Target, a DUF3574 domain-containing protein from Fictibacillus macauensis ZFHKF-1 (possibly a single domain of it): MGQFKTGVTQGFNFTTGTNYRITVGINDGDTNCQPIPTAQALAYIERVCSVTFPNGYTVLESVTGYTDRRTGRPYVQTSFVIIVLNTTEAEVLECVSLYSQRFNQRILVERTRVDYTYYK

Starting binder, a nanobody (VHH) of 118 residues: QVQLQESGGGLVQAGGSLRLSCAASGTISSEIYMGWYRQAPGKERELVAGIGSLGAARYADSVKSRFTISRDNAKNTVYLQMNSLKPEDTAVYYCAALNLGVDFTEYWGQGTQVTVSS

Co-folded model of the target and the binder:
Amino acid sequence: MGQFKTGVTQGFNFTTGTNYRITVGINDGDTNCQPIPTAQALAYIERVCSVTFPNGYTVLESVTGYTDRRTGRPYVQTSFVIIVLNTTEAEVLECVSLYSQRFNQRILVERTRVDYTYYK
Amino acid sequence: QVQLQESGGGLVQAGGSLRLSCAASGTISSEIYMGWYRQAPGKERELVAGIGSLGAARYADSVKSRFTISRDNAKNTVYLQMNSLKPEDTAVYYCAALNLGVDFTEYWGQGTQVTVSS
């Protein structure tokens, strides 16, 4: 742990909150193929987020690798990582249930405690 | 393909309560998000409360603690319990549904008048 320097008169005023990270792969869970064009999948993902998370959300396009447990074959898929602060577990559940149904996929949900602030 | 029927509006004294109901019929997706909007004369329609199919509820700041949204998925019906009513709550209240499972189609009811007298 380093020592803070003299002269830091302005700092961040953090709030403690809960961050959700949701990873949605867009390959079909049964075929391991992508049945929905990436632009269409993103449009759906963003529309659901806009309804579900009115306090804000971030969506990142990403790549997810995985191995089919039955065959041992590796696959790579386009995925989207959704980052949401200032929401509830109930809202996240609503969101991921829609994605699970739309994409026929297991949805990864991570929850972390964070300190956050908005700097102006 | 979805029809929405509101009921329960009327005239009530300030401080009183009303319960609005909205029954949905037709081809109903299990992934329908439902809610209540209101519009006072000369003002824009505004969200009052919304509820997802799993029961996650959301409220406008002006009605938090006073209004409660709930849904009965077996009856495809959404309720708005309005307590501690104020003259500022006077508006036509509209039920709305958004189909998130298929095509993002928005459905609207005909509206029900709520009038709160001082």
């Amino acid at each position: 742990m380093g020592q803070f320097k003299t002269g830091v008169t302005q700092g961040f005023n953090f709030t403690t909150g809960t961050n959700y990270r949701i990873t949605v792969g867009i390959n079909d869970g049964d075929t391991n193929c992508q049945p929905i064009p990436t632009a269409q999948a993103l449009a759906y993902i963003e529309r659901v987020c806009s309804v579900t998370f009115p306090n804000g959300y971030t969506v990142l396009e990403s790549v997810t690798g995985y191995t089919d447990r039955r065959t041992g074959r590796p696959y790579v898929q386009t995925s989207f990582v959704i980052i949401v602060l200032n929401t509830t577990e109930a809202e996240v559940l609503e969101c991921v249930s829609l994605y699970s149904q739309r994409f026929n996929q297991r949805i990864l949900v991570e929850r972390t405690r964070v300190d956050y602030t908005y700097y102006k | 393909q979805v029809q929405l029927q509101e009921s329960g509006g009327g005239l009530v004294q300030a401080g009183g309560s009303l319960r609005l109901s909205c029954a949905a019929s037709g081809t109903i997706s299990s992934e329908i998000y439902m809610g209540w909007y209101r519009q006072a004369p000369g003002k824009e329609r505004e969200l009052v409360a919304g509820i997802g199919s799993l029961g996650a509820a959301r409220y406008a700041d002006s009605v938090k603690s006073r209004f409660t949204i709930s849904r009965d998925n077996a009856k495809n019906t959404v309720y708005l319990q309005m307590n501690s009513l104020k003259p500022e709550d006077t508006a036509v209240y509209y039920c709305a549904a958004l189909n998130l499972g298929v095509d993002f189609t928005e459905y609207w009811g005909q509206g029900t008048q709520v009038t709160v007298s001082s």

The site is mostly helical, and residues are numbered sequentially along each chain. On one helical stretch of the target, Tyr44, Arg47 and Val51 meet the binder's CDR3, with Tyr33 of CDR1 also against Val51. On another, running from Ala90 to Leu98, the target's Glu94 forms hydrogen bonds with the CDR2 backbone. The target's Pro54 lies in a nearby loop.

No experiments inform this account, so every structure and binding effect is a computational prediction. Each step makes replacements in the baseline, the best design so far, and is compared with it.

## Step 1: CDR2 and CDR3

With L54A, R58Y and F104Y together, predicted affinity is much lower. In the baseline, the binder's Leu54 rests on the target's Leu93 and Glu94, Arg58 hydrogen bonds to the backbone of the target's Val51, and Phe104 lies against the target's Tyr44 and Arg47. Alanine gives up nonpolar surface, and tyrosine may not reproduce arginine's reach. The variant has no reliable placement, so the effects cannot be separated. The starting design remains the baseline.

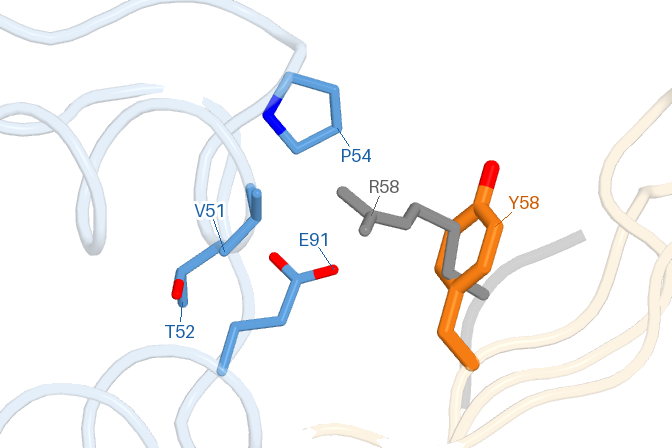
R58Y beside the target's Val51, Thr52, Pro54 and Glu91, with the old side chain gray, the new one orange and target residues blue. Dashes in these pictures mark polar contacts in a single prediction; the text goes by what most predictions agree on, which may be fewer bonds.

## Step 2: position 52

G52T alone leaves the nanobody far less likely to bind, by the model. The binder's Gly52 only grazes the target's Glu94, but it directly precedes the CDR2 residues whose backbone bonds to that glutamate. With threonine, the model cannot settle on a complex. A branched side chain may crowd the loop or disfavor a conformation open to glycine. Gly52 stays.

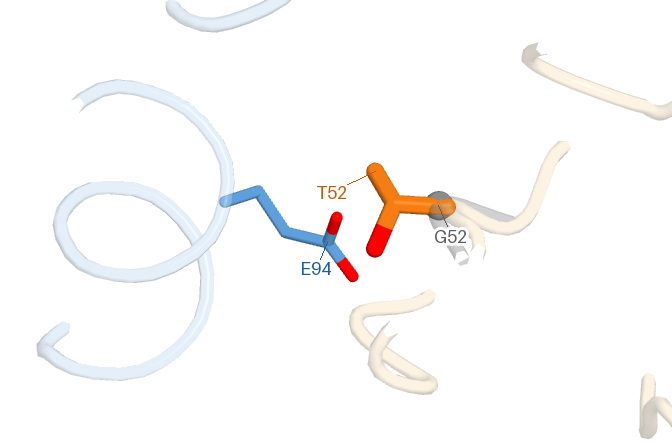
G52T near the target's Glu94, with the variant laid onto the earlier design's pose.

## Step 3: positions 33 and 54

Predicted affinity is far lower after Y33A and L54D, and no dependable pose emerges. Alanine removes the binder ring that covers the target's Val51. Aspartate replaces a leucine with a negative charge beside the target's Glu94, where repulsion is plausible. Either could explain the loss, and neither is kept.

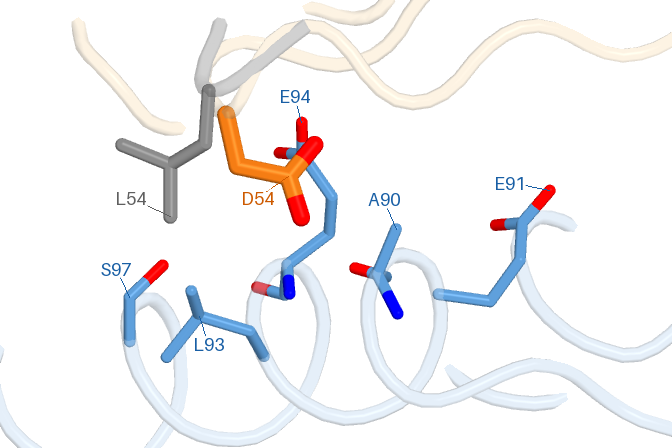
L54D, laid onto the earlier pose, among the target's Ala90, Glu91, Leu93, Glu94 and Ser97.

## Step 4: positions 53, 102 and 104

S53Y, V102P and F104Y give a design that is more likely to bind, by the model. The binder's Tyr53 keeps the backbone hydrogen bond that serine made to the target's Glu94. Its Pro102 packs against the target's Arg102, where valine had no lasting contact, and may also stiffen CDR3. Tyr104 stays on the target's Arg47 but leaves Tyr44.

Unedited binder residues change partners too. Ser30 gains a hydrogen bond to the target's Gln101, while Glu31 trades packing on the target's Leu98 for a hydrogen bond to Tyr44 and a salt bridge with Arg102. The binder's Leu98 loosens from the target's Val51, and the backbone bond from Leu100 moves from the target's Tyr44 to Arg47. The new polar contacts may account for the gain, though no single replacement can be credited. All three enter the baseline.

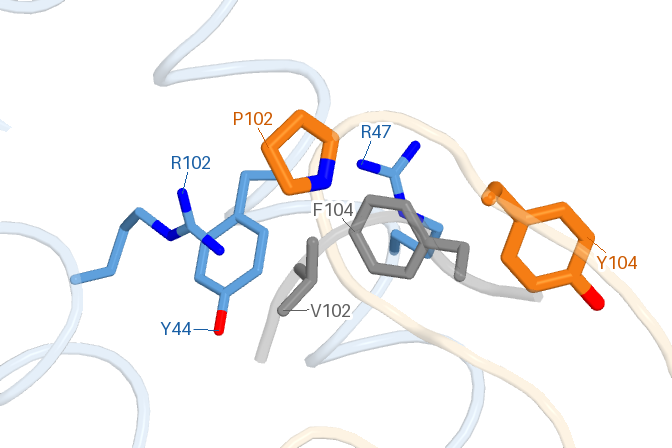
F104Y and V102P with the target's Tyr44, Arg47 and Arg102.

## Step 5: positions 58, 98 and 100

Combining R58H, L98V and L100A makes predicted affinity much lower. All three binder positions lie by the target's Val51: Arg58 bonds to its backbone, Leu98 brushes it and Leu100 packs against it. Shortening both leucines probably uncovers this nonpolar patch, although the variant's placement is too uncertain to show it. The baseline is unchanged.

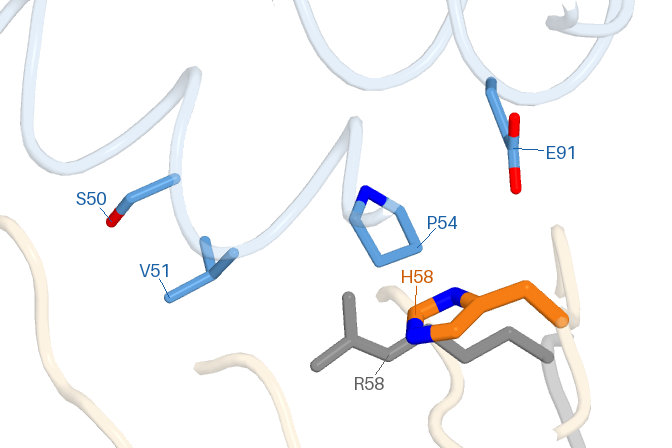
R58H near the target's Ser50, Val51, Pro54 and Glu91.

## Step 6: positions 29 and 58

Predicted affinity is higher with S29T and R58N. Binder position 29 has no stable target contact as serine or threonine. Asn58 still rests on the target's Pro54 but lacks arginine's hydrogen bond to the Val51 backbone, so that bond appears dispensable. The contacts do not explain the improvement. Both replacements are carried forward.

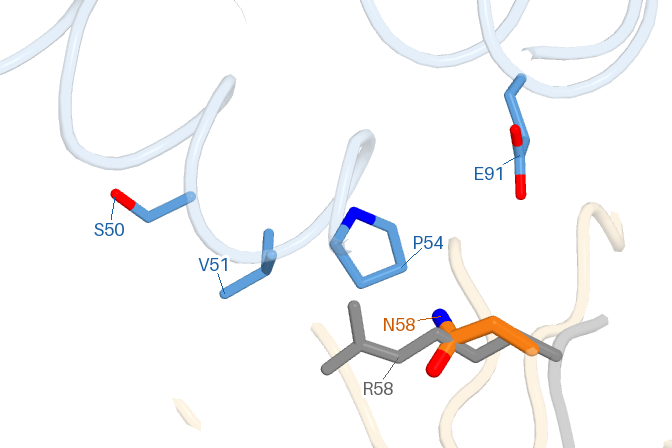
R58N alongside the target's Ser50, Val51, Pro54 and Glu91.

## Step 7: positions 30 and 100

The pair S30P and L100M is less likely to bind, by the model. Proline has no hydroxyl, so the binder's Ser30 hydrogen bond to the target's Gln101 gives way to a faint touch on the target's Leu98. Met100 keeps leucine's backbone bond to the target's Arg47 and its packing on Arg47, Val48 and Val51. The contacts point toward position 30, though methionine's flexibility could also carry a cost. Both are dropped.

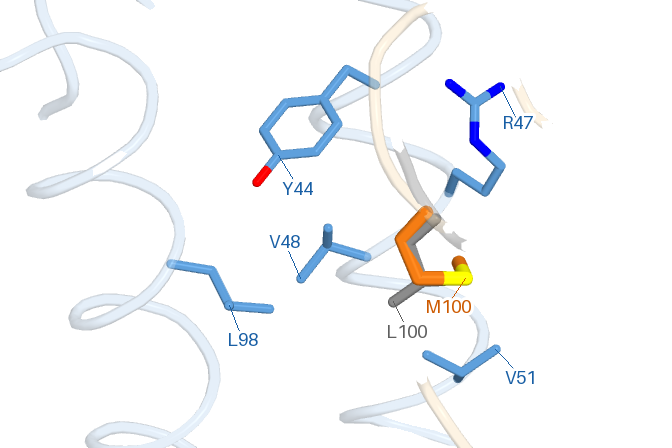
L100M among the target's Tyr44, Arg47, Val48, Val51 and Leu98.

## Step 8: position 31

E31V is the only replacement, and predicted affinity is far lower. The binder's Glu31 packs against and hydrogen bonds to the target's Tyr44, and pairs its charge with the target's Arg102. Valine is short and nonpolar, so it can supply neither polar interaction, and the model no longer places the binder with confidence. This is direct support for keeping Glu31.

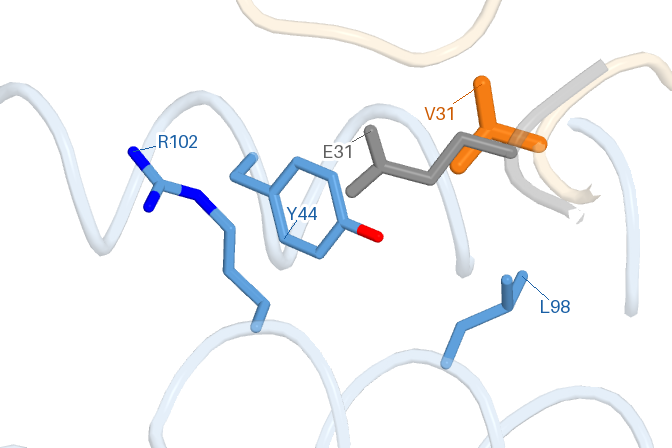
E31V with the target's Tyr44, Leu98 and Arg102.

## Step 9: positions 31, 33 and 100

After E31Y, Y33H and L100Y, the binder is much less likely to bind, by the model, and its position is unresolved. Tyr31 cannot form a salt bridge with the target's Arg102. His33 offers the target's Val51 a smaller, more polar ring, while Tyr100 may be too bulky for leucine's place by the target's Arg47, Val48 and Val51. The baseline stands.

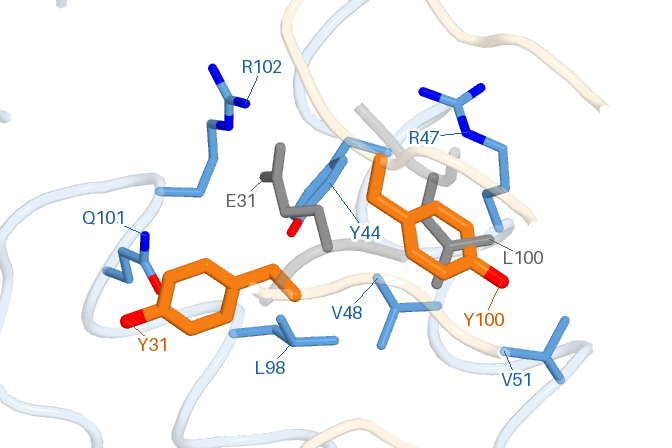
L100Y and E31Y, laid onto the earlier pose, with the target's Tyr44, Arg47, Val48, Val51, Leu98, Gln101 and Arg102.

## Step 10: position 106

E106Q yields higher predicted affinity. The binder's Glu106 formed a salt bridge with the target's Arg47 in the starting design, but by now it has no persistent contact, and neither does glutamine. Elsewhere, the binder's Leu100 stops packing on the target's Val48. Removing an unpaired charge might help, but the contacts leave the gain unexplained. Gln106 joins the baseline.

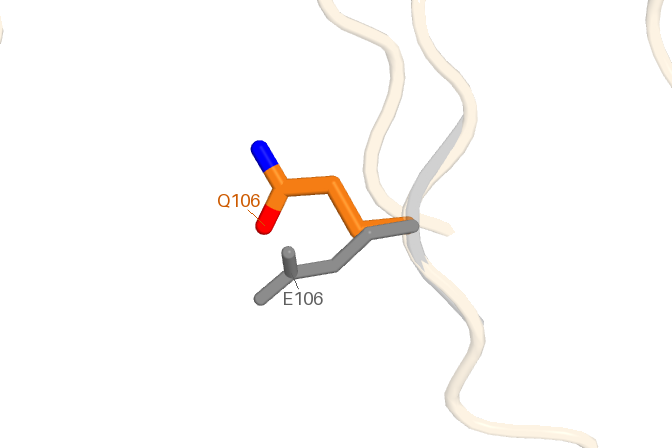
E106Q, with no target residue close enough to be drawn.

## Step 11: positions 33 and 54

With Y33F and L54D, predicted affinity is much lower. In this baseline, the binder's Tyr33 both packs on the target's Val51 and hydrogen bonds to its backbone. Phenylalanine keeps the ring but lacks the hydroxyl. Asp54 again brings like charge toward the target's Glu94, and as in step 3 no credible complex results. The pair is set aside.

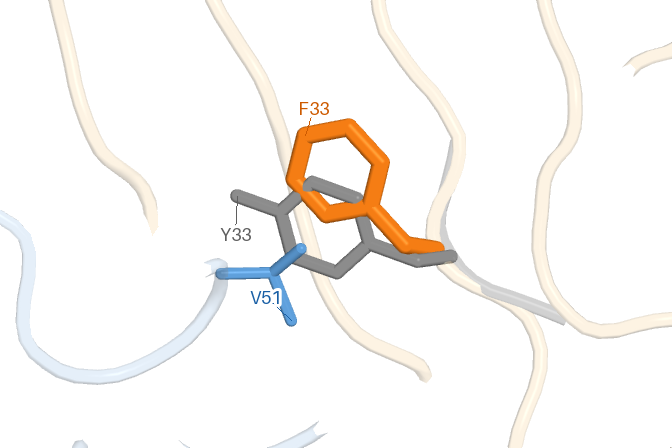
Y33F beside the target's Val51, with the variant laid onto the earlier pose.

## Step 12: positions 53 and 104

Y53S and Y104F restore two starting residues, and the design is far less likely to bind, by the model. The binder's Tyr53 bonds to the target's Glu94 through its backbone, and Tyr104 lies on the target's Arg47. Serine and phenylalanine made those contacts at the start, so the contacts do not explain why the pose now becomes uncertain. At least one tyrosine seems to matter in the present setting, and both stay.

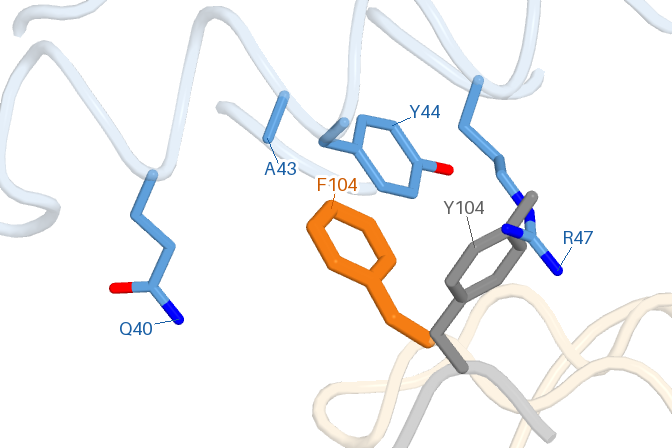
Y104F near the target's Gln40, Ala43, Tyr44 and Arg47.

## Step 13: positions 33, 55 and 57

Predicted affinity is far lower for Y33F, G55N and A57R. The binder's Phe33 still packs on the target's Val51 but loses the hydrogen bond to its backbone. Asn55 preserves the backbone bond to the target's Glu94, and Arg57, like alanine, only skims the target's Glu91.

Farther away, the binder's Glu31 loses its packing on the target's Tyr44 and its salt bridge with Arg102, and the binder's Pro102 also leaves that arginine. A small shift of the whole binder may be responsible. None of the three is retained.

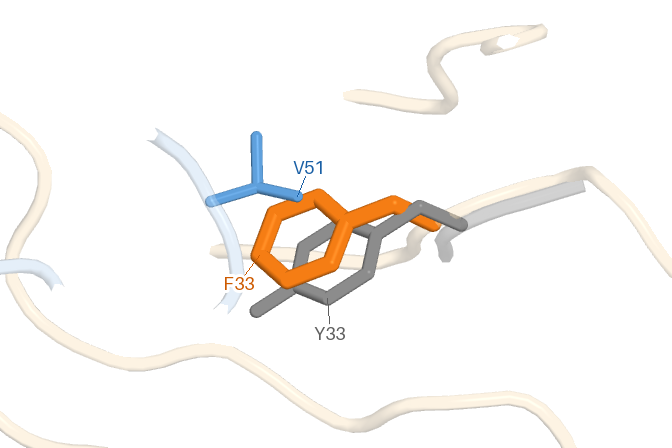
Y33F next to the target's Val51.

## Step 14: positions 33, 52 and 102

Y33L, G52D and P102V make the nanobody much less likely to bind, by the model, with no trustworthy arrangement on the target. Leu33 lacks the ring and hydroxyl that engage the target's Val51. Asp52 adds bulk and negative charge near the target's Glu94, and valine displaces the proline that meets the target's Arg102. Any of these could contribute, and the baseline holds.

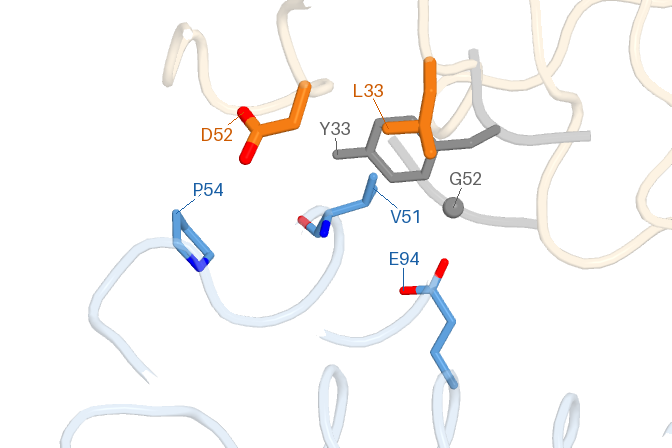
Y33L and G52D with the target's Val51, Pro54 and Glu94.

## Step 15: positions 30 and 31

For S30A with E31R, predicted affinity is much lower. Alanine removes the binder hydroxyl that can bond to the target's Gln101, and arginine puts a positive charge where Glu31 pairs with the target's Arg102. The model finds no convincing pose, consistent with an attraction turning into repulsion. Ser30 and Glu31 remain.

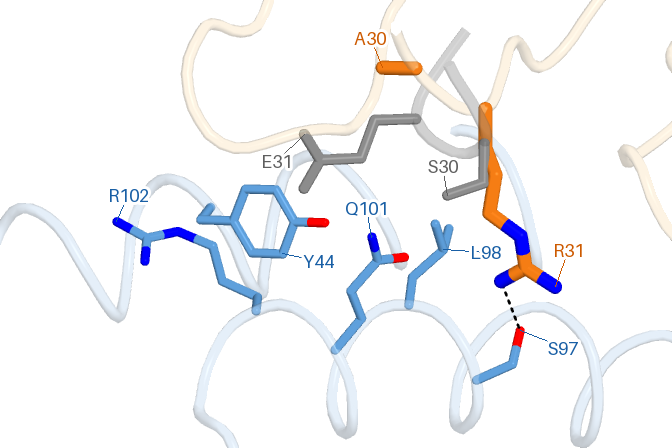
E31R and S30A by the target's Tyr44, Ser97, Leu98, Gln101 and Arg102.

## Step 16: positions 56 and 98

A design carrying A56I and L98I is far less likely to bind, by the model. The binder's Ile56 retains alanine's packing on the target's Ala90, Glu91 and Glu94 and its backbone bond to Glu94. Ile98, like leucine, only grazes the target's Val51. However, the binder's Gly55 loses its backbone bond to Glu94, perhaps because its larger neighbor pushes CDR2 out of position. Both replacements are discarded.

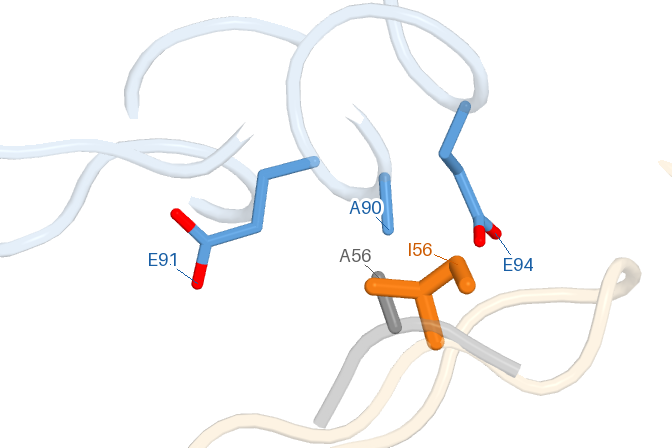
A56I against the target's Ala90, Glu91 and Glu94.

## Step 17: positions 52, 100 and 102

G52D, L100G and P102Q bring much lower predicted affinity and an indeterminate pose. Asp52 again adds an acid near the target's Glu94. Gly100 has no side chain to cover the target's Arg47 and Val51, and Gln102 replaces the ring that rests on the target's Arg102. Gaining a glycine while losing a proline probably also loosens CDR3. The baseline is kept.

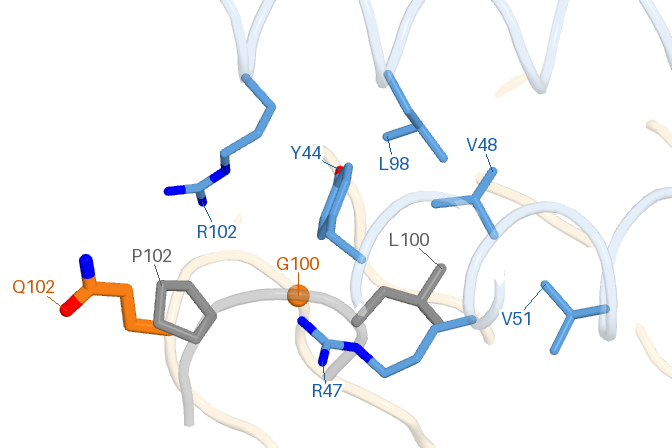
L100G and P102Q, laid onto the earlier pose, with the target's Tyr44, Arg47, Val48, Val51, Leu98 and Arg102.

## Step 18: positions 52, 53 and 104

With G52S, Y53L and Y104V, the binder is far less likely to bind, by the model, which cannot place it reliably. Even serine may be too much at position 52, though it is not tested alone. Leu53 alters the loop that grips the target's Glu94, and Val104 lacks an aromatic face to lay on the target's Arg47. None is carried forward.

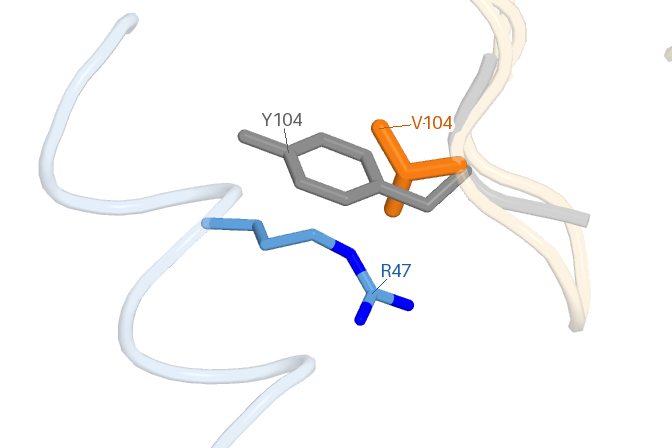
Y104V beside the target's Arg47, with the variant laid onto the earlier pose.

## The resulting design

The best design is the baseline from step 10: QVQLQESGGGLVQAGGSLRLSCAASGTITSEIYMGWYRQAPGKERELVAGIGYLGAANYADSVKSRFTISRDNAKNTVYLQMNSLKPEDTAVYYCAALNLGPDYTQYWGQGTQVTVSS

It carries S29T, S53Y, R58N, V102P, F104Y and E106Q. Its predicted affinity is much higher than that of the starting design, and its interface is modelled with confidence.

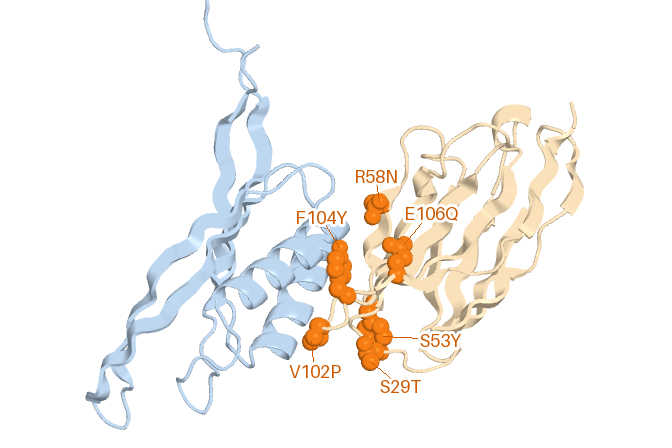
The whole final complex, with the target pale blue, the binder pale orange and side chains that differ from the start as orange spheres.

## What this target wants

The predictions favor a compact CDR2 whose backbone, from position 53 to 56, hydrogen bonds to the target's Glu94. That loop does best with Gly52, Tyr53, a nonpolar Leu54 and small residues at 55 and 56. The binder's Asn58 suffices against the target's Pro54.

In CDR1, they favor an acidic Glu31 for the target's Tyr44 and Arg102, a Ser30 hydroxyl for Gln101, and Tyr33 for both packing and hydrogen bonding at Val51. In CDR3, Leu100 covers the target's Arg47 and Val51, the backbones of Leu100 and Gly101 bond to Arg47, Tyr104 lies on that same arginine, and Pro102 meets the target's Arg102. Away from the contacts, neutral glutamine is preferred to glutamate at 106.

The predictions argue against adding a side chain at 52 or removing the charge at 31, the two warnings backed by single replacements. More tentatively, since these changes come only in combinations, they disfavor aspartate near the target's Glu94, extra bulk at 56, loss of Tyr33 and a smaller side chain at 100.